User: How does this 91-residue minibinder sit on its target, the hydrogenase maturation nickel metallochaperone HypA from Phycisphaerae?

Target: MHEMSLAVDLMELVKRYVPPSAYLMTVTVRIGPMHGVVAEALQWAWSAVRGQSAWPQAKLVIETPPWRLSCPRCGRLWEPATVDEHCTCGSVHADIEGGDEFALVSVEVADSDESVENQPRPEVVGHCGLATVV

Starting design: QEFKNLTVEELVAMSKEELLQAKQSNPPAYVGFFDFLITVKRDWEKIEELRLGETYLSIEFKNGTRVVFLPRFSSEEERRMQEELIRRLQQ

Structure prediction before any mutation:
């Protein structure tokens, strides 16, 4: 299912940053509303995926940003009350911004902190411009 | 307020509430960076050390855990700014 595919992809991202010898406590992911994720379903999928990993105890925290609009006239970015809300500059047109985010934001680890910090990990959760989007 | 228009001095001075607003107002690529700063402001009493790795920022807590934040490092200028920020926060 969709949430299962996301959980698998997220575990692959985590493996890029966390050696299997580290004690992974928490994974924080940011998932935009365009993914249509049901949080409870993703949590279930995560529990299945982590059970086959080096970190069967790793908790998942899901951040879901709201829909945002951007103004083509002035560049203002805001969280609208309605999709047709006008920009404060007076523009009657706005673009829907983002909503497709899928990004590993942070990981919480114990016991291998020197290894995590000092290891060469040239691939962040992506690279420049992709650290927050898979 | 766009991240590229903020100075190190401004970032150090921003409150947790101002940082949260900036997080919501900036592209998703900067979320990890703002979460790092928010965590520093929120949990200062629990923090042992702040560290800058080659591709990440981390917080080491007094209880022996570490949180690694995956901020965007898109330019040498941004990297230098983050290095200065870490030094200022630990002073």
């Amino acid at each position: 299912m969709h949430e299962m595919s996301l959980a698998v992809d997220l575990m692959e991202l985590v493996k890029r940053y966390v050696p299997p010898s580290a004690y992974l406590m928490t994974v924080t992911v940011r998932i935009g509303p365009m993914h249509g994720v049901v949080a409870e379903a993703l949590q279930w999928a995560w529990s299945a995926v982590r059970g086959q990993s080096a970190w069967p105890q790793a908790k998942l925290v899901i951040e879901t940003p709201p829909w945002r609009l951007s103004c083509p006239r002035c560049g203002r970015l805001w969280e609208p009350a309605t999709v047709d809300e006008h920009c404060t500059c007076g523009s009657v047109h706005a673009d829907i911004e983002g909503g497709d985010e899928f990004a590993l934001v942070s990981v919480e680890v114990a016991d291998s902190d020197e290894s995590v910090e000092n290891q060469p990990r040239p691939e962040v959760v992506g690279h420049c411009g992709l650290a927050t989007v898979v | 307020q766009e991240f590229k228009n903020l100075t190190v001095e401004e970032l150090v001075a921003m409150s947790k509430e101002e940082l949260l607003q900036a997080k919501q107002s900036n592209p998703p690529a900067y979320v990890g960076f703002f979460d790092f700063l928010i965590t520093v402001k929120r949990d200062w009493e629990k923090i042992e050390e702040l560290r800058l790795g080659e591709t990440y920022l981390s917080i080491e807590f007094k209880n022996g855990t570490r949180v690694v934040f995956l901020p965007r490092f898109s330019s040498e200028e941004e990297r230098r700014m983050q290095e200065e920020l870490i030094r200022r926060l630990q002073q």

Reply: All structures and outcomes here are computed predictions, not measurements. The binder's third strand pairs with a target strand: Arg66, Val68 and Leu70 make backbone hydrogen bonds to target Val109, Val107 and Val105, respectively. From the binder's helices, Val31 rests against target Arg30 and Val105, and Lys23 forms a salt bridge with target Glu63. Each mutant is compared with the template it comes from, the best design so far.

User: Binder Thr55, in a loop, touches target Pro122. What does Thr55→Asp do?

Reply: The change is predicted to be neutral and is not kept. The binder shifts, Asp55 finds no lasting partner, and binder Asp35 leaves target Val105. The proline contact seems dispensable.

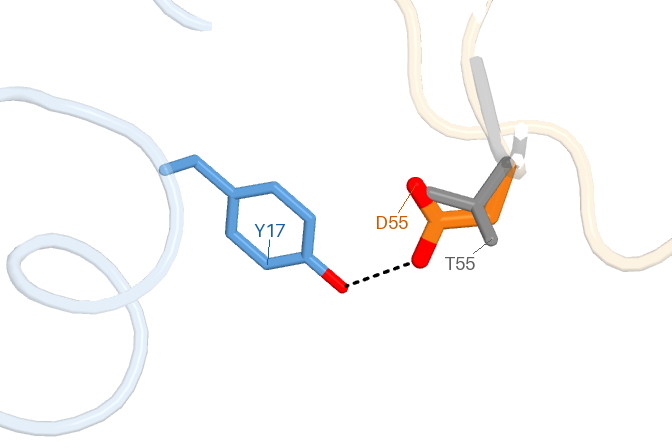
Thr55→Asp near target Tyr17, with the old side chain gray, the new one orange and the target blue. In every panel, a dashed line is a polar contact in that particular model; the text follows the consensus of the predictions, so the two can differ.

User: What about Leu70→Asp? This strand leucine lies against target Tyr17 and Leu104.

Reply: The mutant scores far below the template and is dropped. It has no reliable pose, probably because burying a carboxylate against these largely nonpolar side chains is costly.

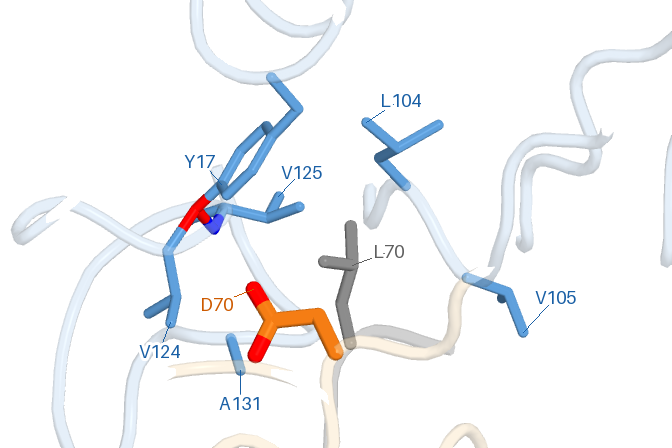
Leu70→Asp overlaid on the earlier pose, with target Tyr17, Leu104 and Val105.

User: And Lys23→Asp/Pro28→Lys? Lys23 pairs with target Glu63 near the like-charged Arg30, while Pro28 touches target Glu101.

Reply: The pair scores level with the template, which stays. Binder Asp23 and Asp35 form salt bridges with target Arg30, while Lys28 only grazes target Asp100 and Glu101. The new bridges may just offset the lost contacts.

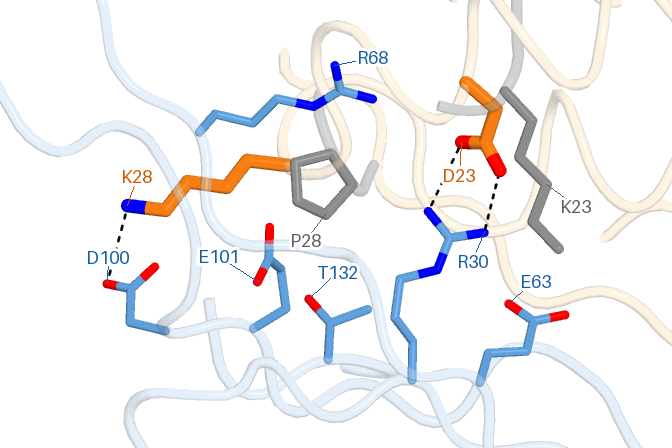
Lys23→Asp/Pro28→Lys with target Arg30, Glu63, Asp100 and Glu101.

User: Binder Asn26 brushes target Arg68, and Asp35, in the third helix, meets target Val105 near Glu63. How does Asn26→Phe/Asp35→Met fare?

Reply: It is predicted to bind far worse and is discarded. No dependable pose emerges to show which change is responsible, but any relief of repulsion with Glu63 is evidently not enough.

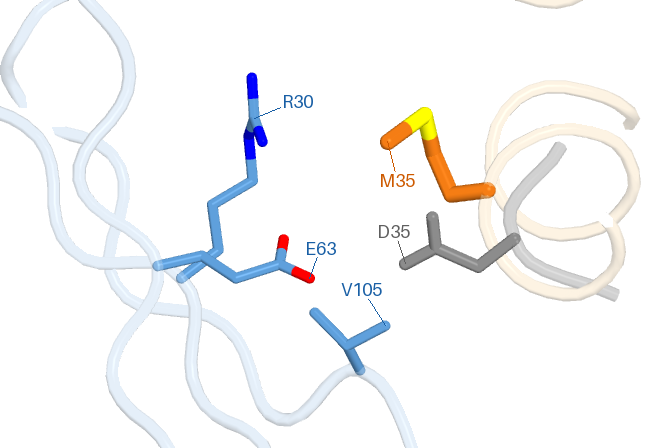
Asp35→Met overlaid on the earlier pose, with target Arg30, Glu63 and Val105.

User: What of Thr55→Ile/Phe69→Met, whose original residues contact target Pro122 and Ser106, respectively?

Reply: This mutant is expected to be a far weaker binder, so the template stands. Its placement is uncertain. The aromatic ring may support the pairing strand, though the isoleucine could also be at fault.

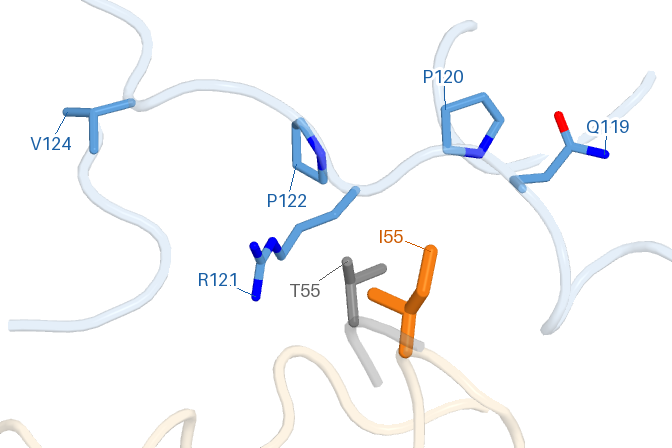
Thr55→Ile with target Gln119, Arg121 and Pro122.

User: Binder Arg72, in a loop, skims target Cys128 and Gly129. What happens with Arg72→Leu?

Reply: Predicted binding is about the same, and arginine stays. Leucine makes no persistent contact, suggesting that those glancing touches add little.

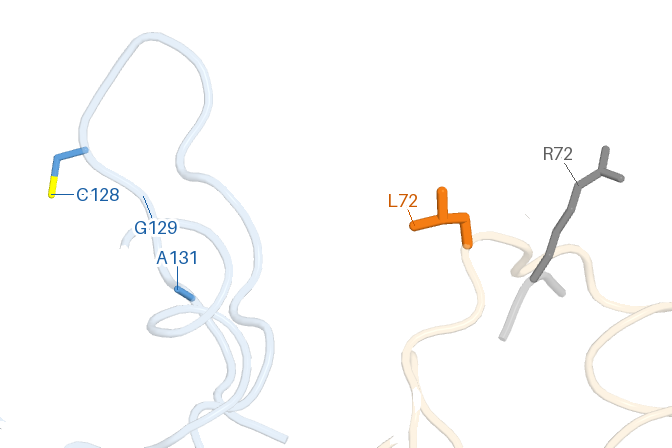
Arg72→Leu with target Cys128, Gly129 and Ala131.

User: And Val67→Ile, where the binder's strand lies against target Glu108?

Reply: It scores above the template and replaces it. Ile67 still meets Glu108, while a shift separates binder Asp35 from target Val105 and binder Thr55 from target Pro122. The extra carbon may improve the fit, but no new contact explains the gain.

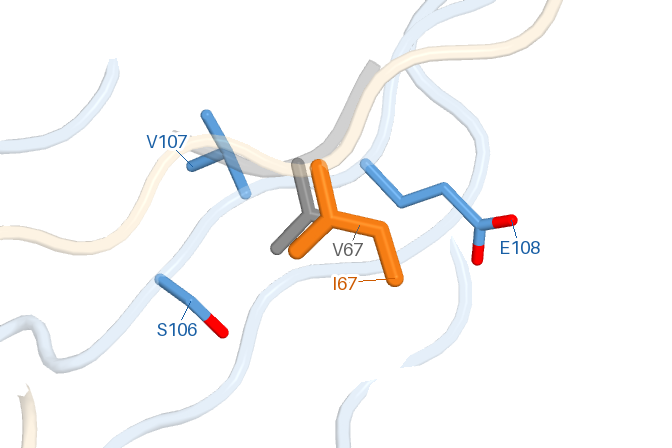
Val67→Ile with target Ser106, Val107 and Glu108.

User: Ser25, in the binder's second helix, lightly touches target Arg68 and Leu77. What does Ser25→Gly do?

Reply: It is predicted to be neutral and is left behind. In a shifted pose, glycine grazes only Arg68, so the serine hydroxyl probably contributes little.

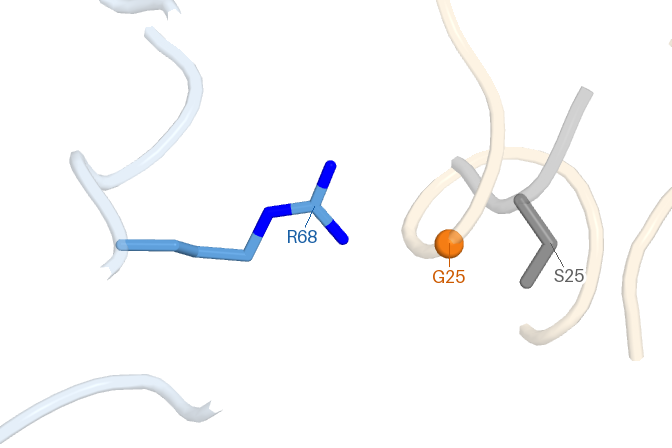
Ser25→Gly beside target Arg68.

User: How about Arg66→Trp? The arginine rests on target Val109 as well as bonding to its backbone.

Reply: The mutant is predicted to bind worse, so Arg66 remains. Tryptophan keeps both interactions and adds target Arg121 and Pro122, while binder Tyr56 reaches target Val124. These gains do not explain the decline; perhaps the bulky ring forces a poorer pose.

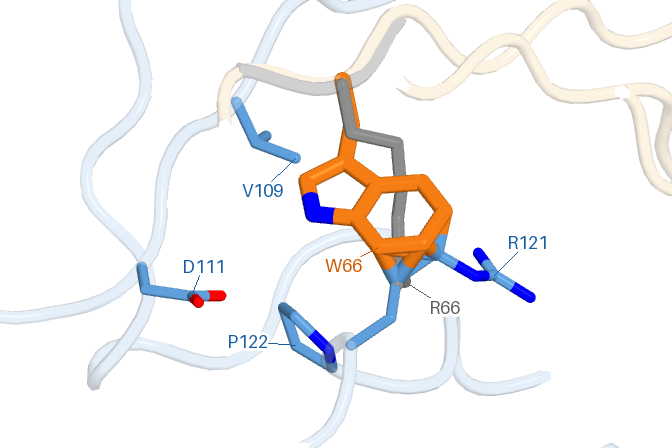
Arg66→Trp with target Val109, Arg121 and Pro122.

User: Binder Val68 now offers just its backbone bond to target Val107, and Leu70 still meets target Tyr17 and Leu104. What about Val68→Ile/Leu70→Ile?

Reply: Together they are predicted to be beneficial, and both enter the template. Ile68 adds packing against Val107, and Ile70 preserves the leucine's contacts. Isoleucine is nonpolar and beta-branched, which probably suits this strand, though neither change can be credited separately.

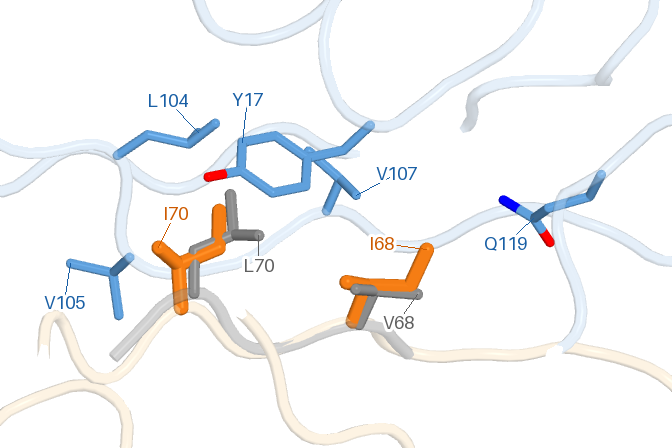
Val68→Ile/Leu70→Ile with target Tyr17, Leu104, Val105 and Val107.

User: And Glu49→Val/Glu83→Phe, in the binder's first strand and fourth helix? Neither glutamate has a regular target partner.

Reply: The mutant scores about the same and is not adopted. Val49 brushes target His127 and Cys128, Phe83 finds no stable contact, and binder Thr65 loses its packing with target Ala110. Both changes seem peripheral.

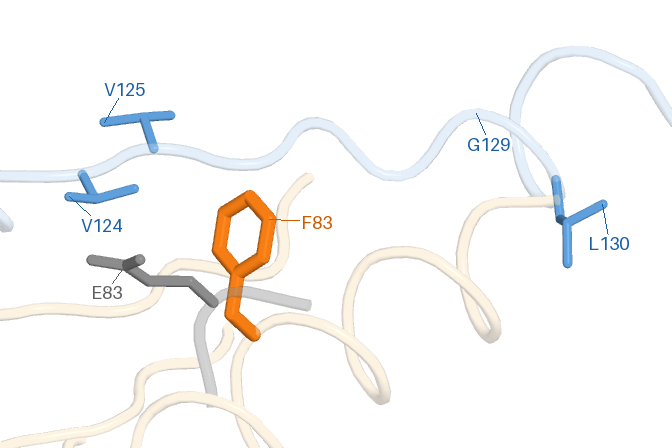
Glu83→Phe with target Val124, Val125 and Leu130.

User: Binder Gly32 just reaches target Val105, while Glu60 has no consistent contact. What does Gly32→Pro/Glu60→Met give?

Reply: Expected binding hardly moves, and the template holds. Pro32 settles against Val105, while Met60 stays unengaged. Proline's cost within a helix may cancel the added packing.

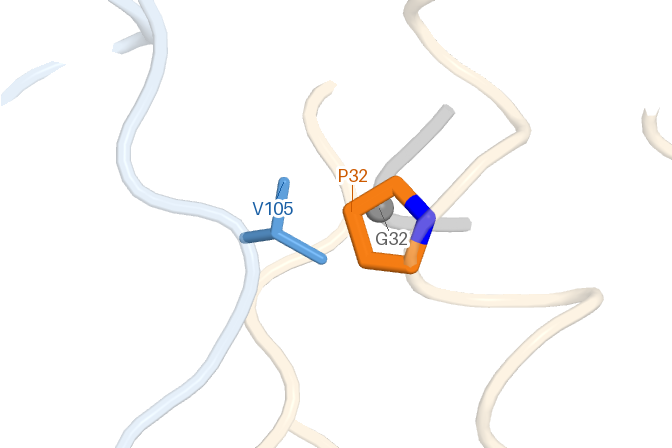
Gly32→Pro beside target Val105.

User: What about Pro28→Ser, where the binder's third helix touches target Glu101?

Reply: This is expected to be a stronger binder and becomes the template. Ser28 keeps the Glu101 contact and hydrogen-bonds to target Arg30. Proline's side chain cannot make that bond, a likely reason for the gain.

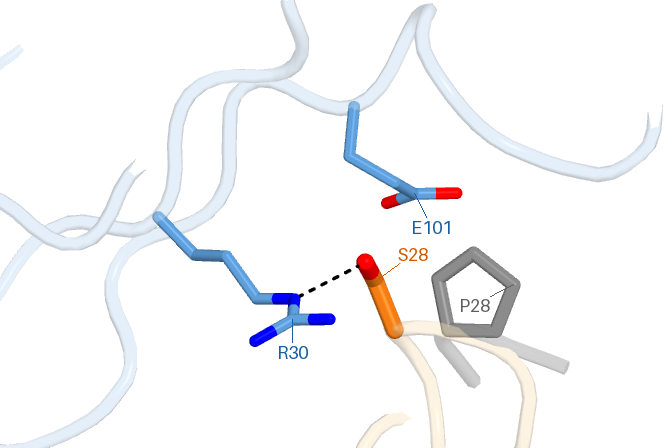
Pro28→Ser with target Arg30 and Glu101.

User: Binder Asp35 sits near the like-charged target Glu63, and Ile86 has no lasting target contact. How does Asp35→Leu/Ile86→Val do?

Reply: It scores far below the template and is rejected, with no trustworthy pose. Both mutants with a nonpolar residue at 35 fare badly, hinting that aspartate matters, although each carries a second change.

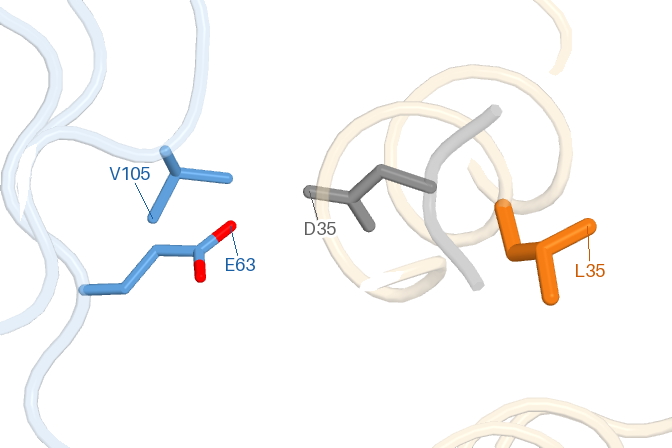
Asp35→Leu overlaid on the earlier pose, with target Glu63 and Val105.

User: And Asp43→Tyr, farther along that helix, where aspartate has no regular target partner?

Reply: The change is predicted to be deleterious and is not kept. Tyr43 reaches Val133 near the target's C-terminus, and the binder shifts. That contact alone does not account for the loss.

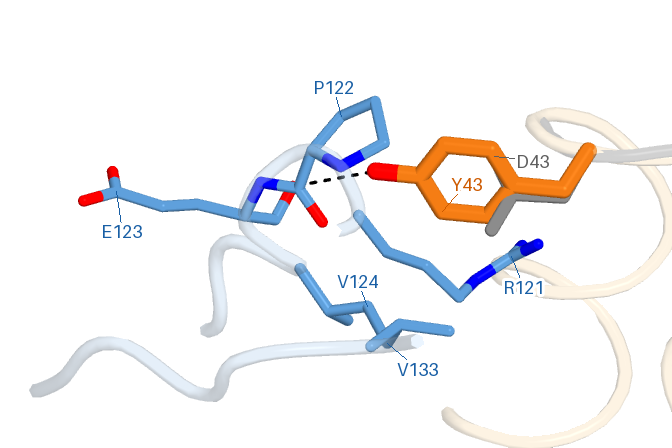
Asp43→Tyr with target Glu123, Val124 and Val133.

User: Binder Thr65, on the pairing strand, currently lies against target Ala110. What does Thr65→Arg do?

Reply: It scores on a par with the template, so threonine stays. Arg65 forms a salt bridge with target Glu108, and binder Tyr56 meets target Tyr17. The bridge may only repay the cost of desolvating and ordering arginine.

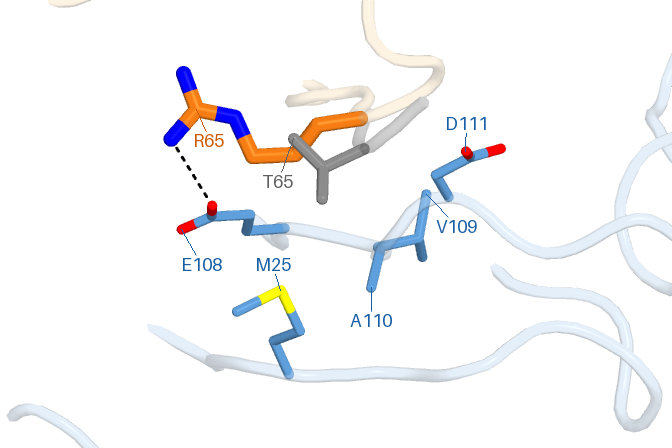
Thr65→Arg with target Met25, Glu108 and Ala110.

User: What about Lys23→Arg/Thr55→Asp? Lys23 pairs with target Glu63, and Thr55 now grazes target Tyr17.

Reply: The mutant is predicted to bind better and takes over as template. Arg23 keeps the Glu63 bridge, though close to target Arg30. Asp55 forms a salt bridge with target Arg16 and both hydrogen-bonds to and rests against Tyr17, which binder Tyr56 also reaches. In the shifted pose, binder Asp35 no longer crowds Glu63. The loop contacts plausibly help, but Thr55→Asp alone is neutral in the starting design, so the gain may depend on Arg23 or the intervening changes.

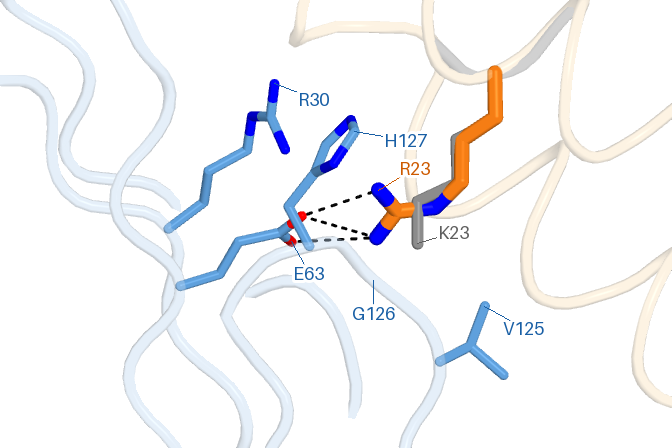
Lys23→Arg with target Arg30, Glu63 and His127.

User: In this template, Thr65 only skims target Met25, Glu108, Val109 and Ala110. How does Thr65→Arg fare here?

Reply: It is again predicted to be neutral and is not retained. Arg65 bridges to Glu108 and leans on Met25, apparently with no net benefit.

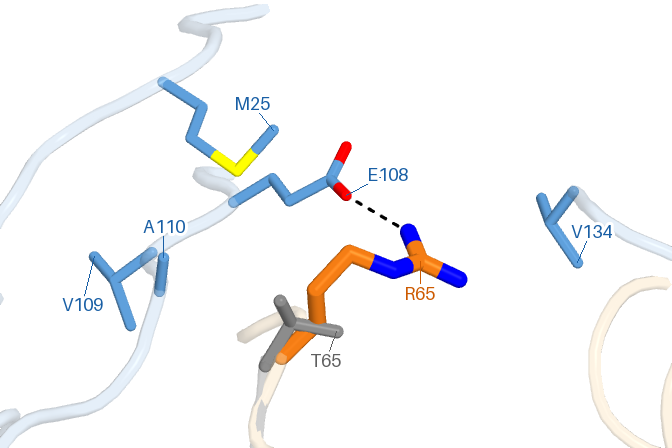
Thr65→Arg with target Met25, Glu108 and Val134.

User: Which design is best overall, and what does this target want from a binder?

Reply: The best carries Lys23→Arg/Pro28→Ser/Thr55→Asp/Val67→Ile/Val68→Ile/Leu70→Ile. It scores far above the starting design and has a confidently modelled interface.

Final design: QEFKNLTVEELVAMSKEELLQARQSNPSAYVGFFDFLITVKRDWEKIEELRLGEDYLSIEFKNGTRIIFIPRFSSEEERRMQEELIRRLQQ

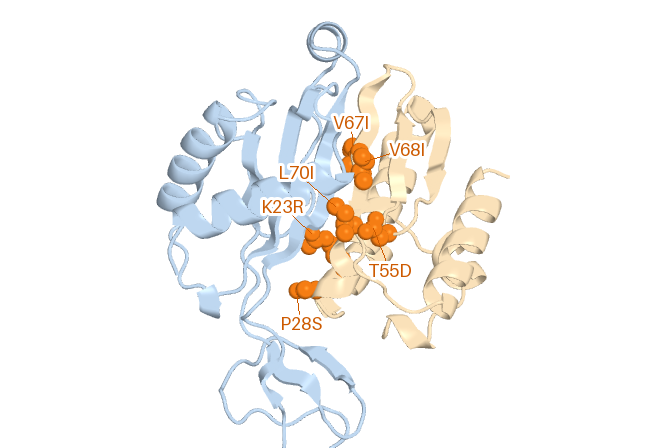
The final complex, with the target pale blue, the binder pale orange and side chains that differ from the start as orange spheres.

The predictions favor a binder strand, residues 66 to 70, paired by its backbone with target Val105, Val107 and Val109. Isoleucine is preferred at 67, against target Glu108, and jointly at 68 and 70, against target Val107, Leu104 and Tyr17. Phe69 is best left aromatic, though that evidence comes from a double mutant.

Around this core, where binder Val31 also covers target Val105, they favor well-placed polar groups: a small hydroxyl at 28 for target Arg30 and Glu101 and, as a pair, arginine at 23 for target Glu63 with aspartate at 55 for target Arg16 and Tyr17.

They disfavor a negative charge at 70, bulky aromatics at 43 and 66 and, less certainly, nonpolar replacements for Asp35. Added contact is not enough in itself: neither a salt bridge from position 65 nor new packing against the target's C-terminal stretch improves predicted binding.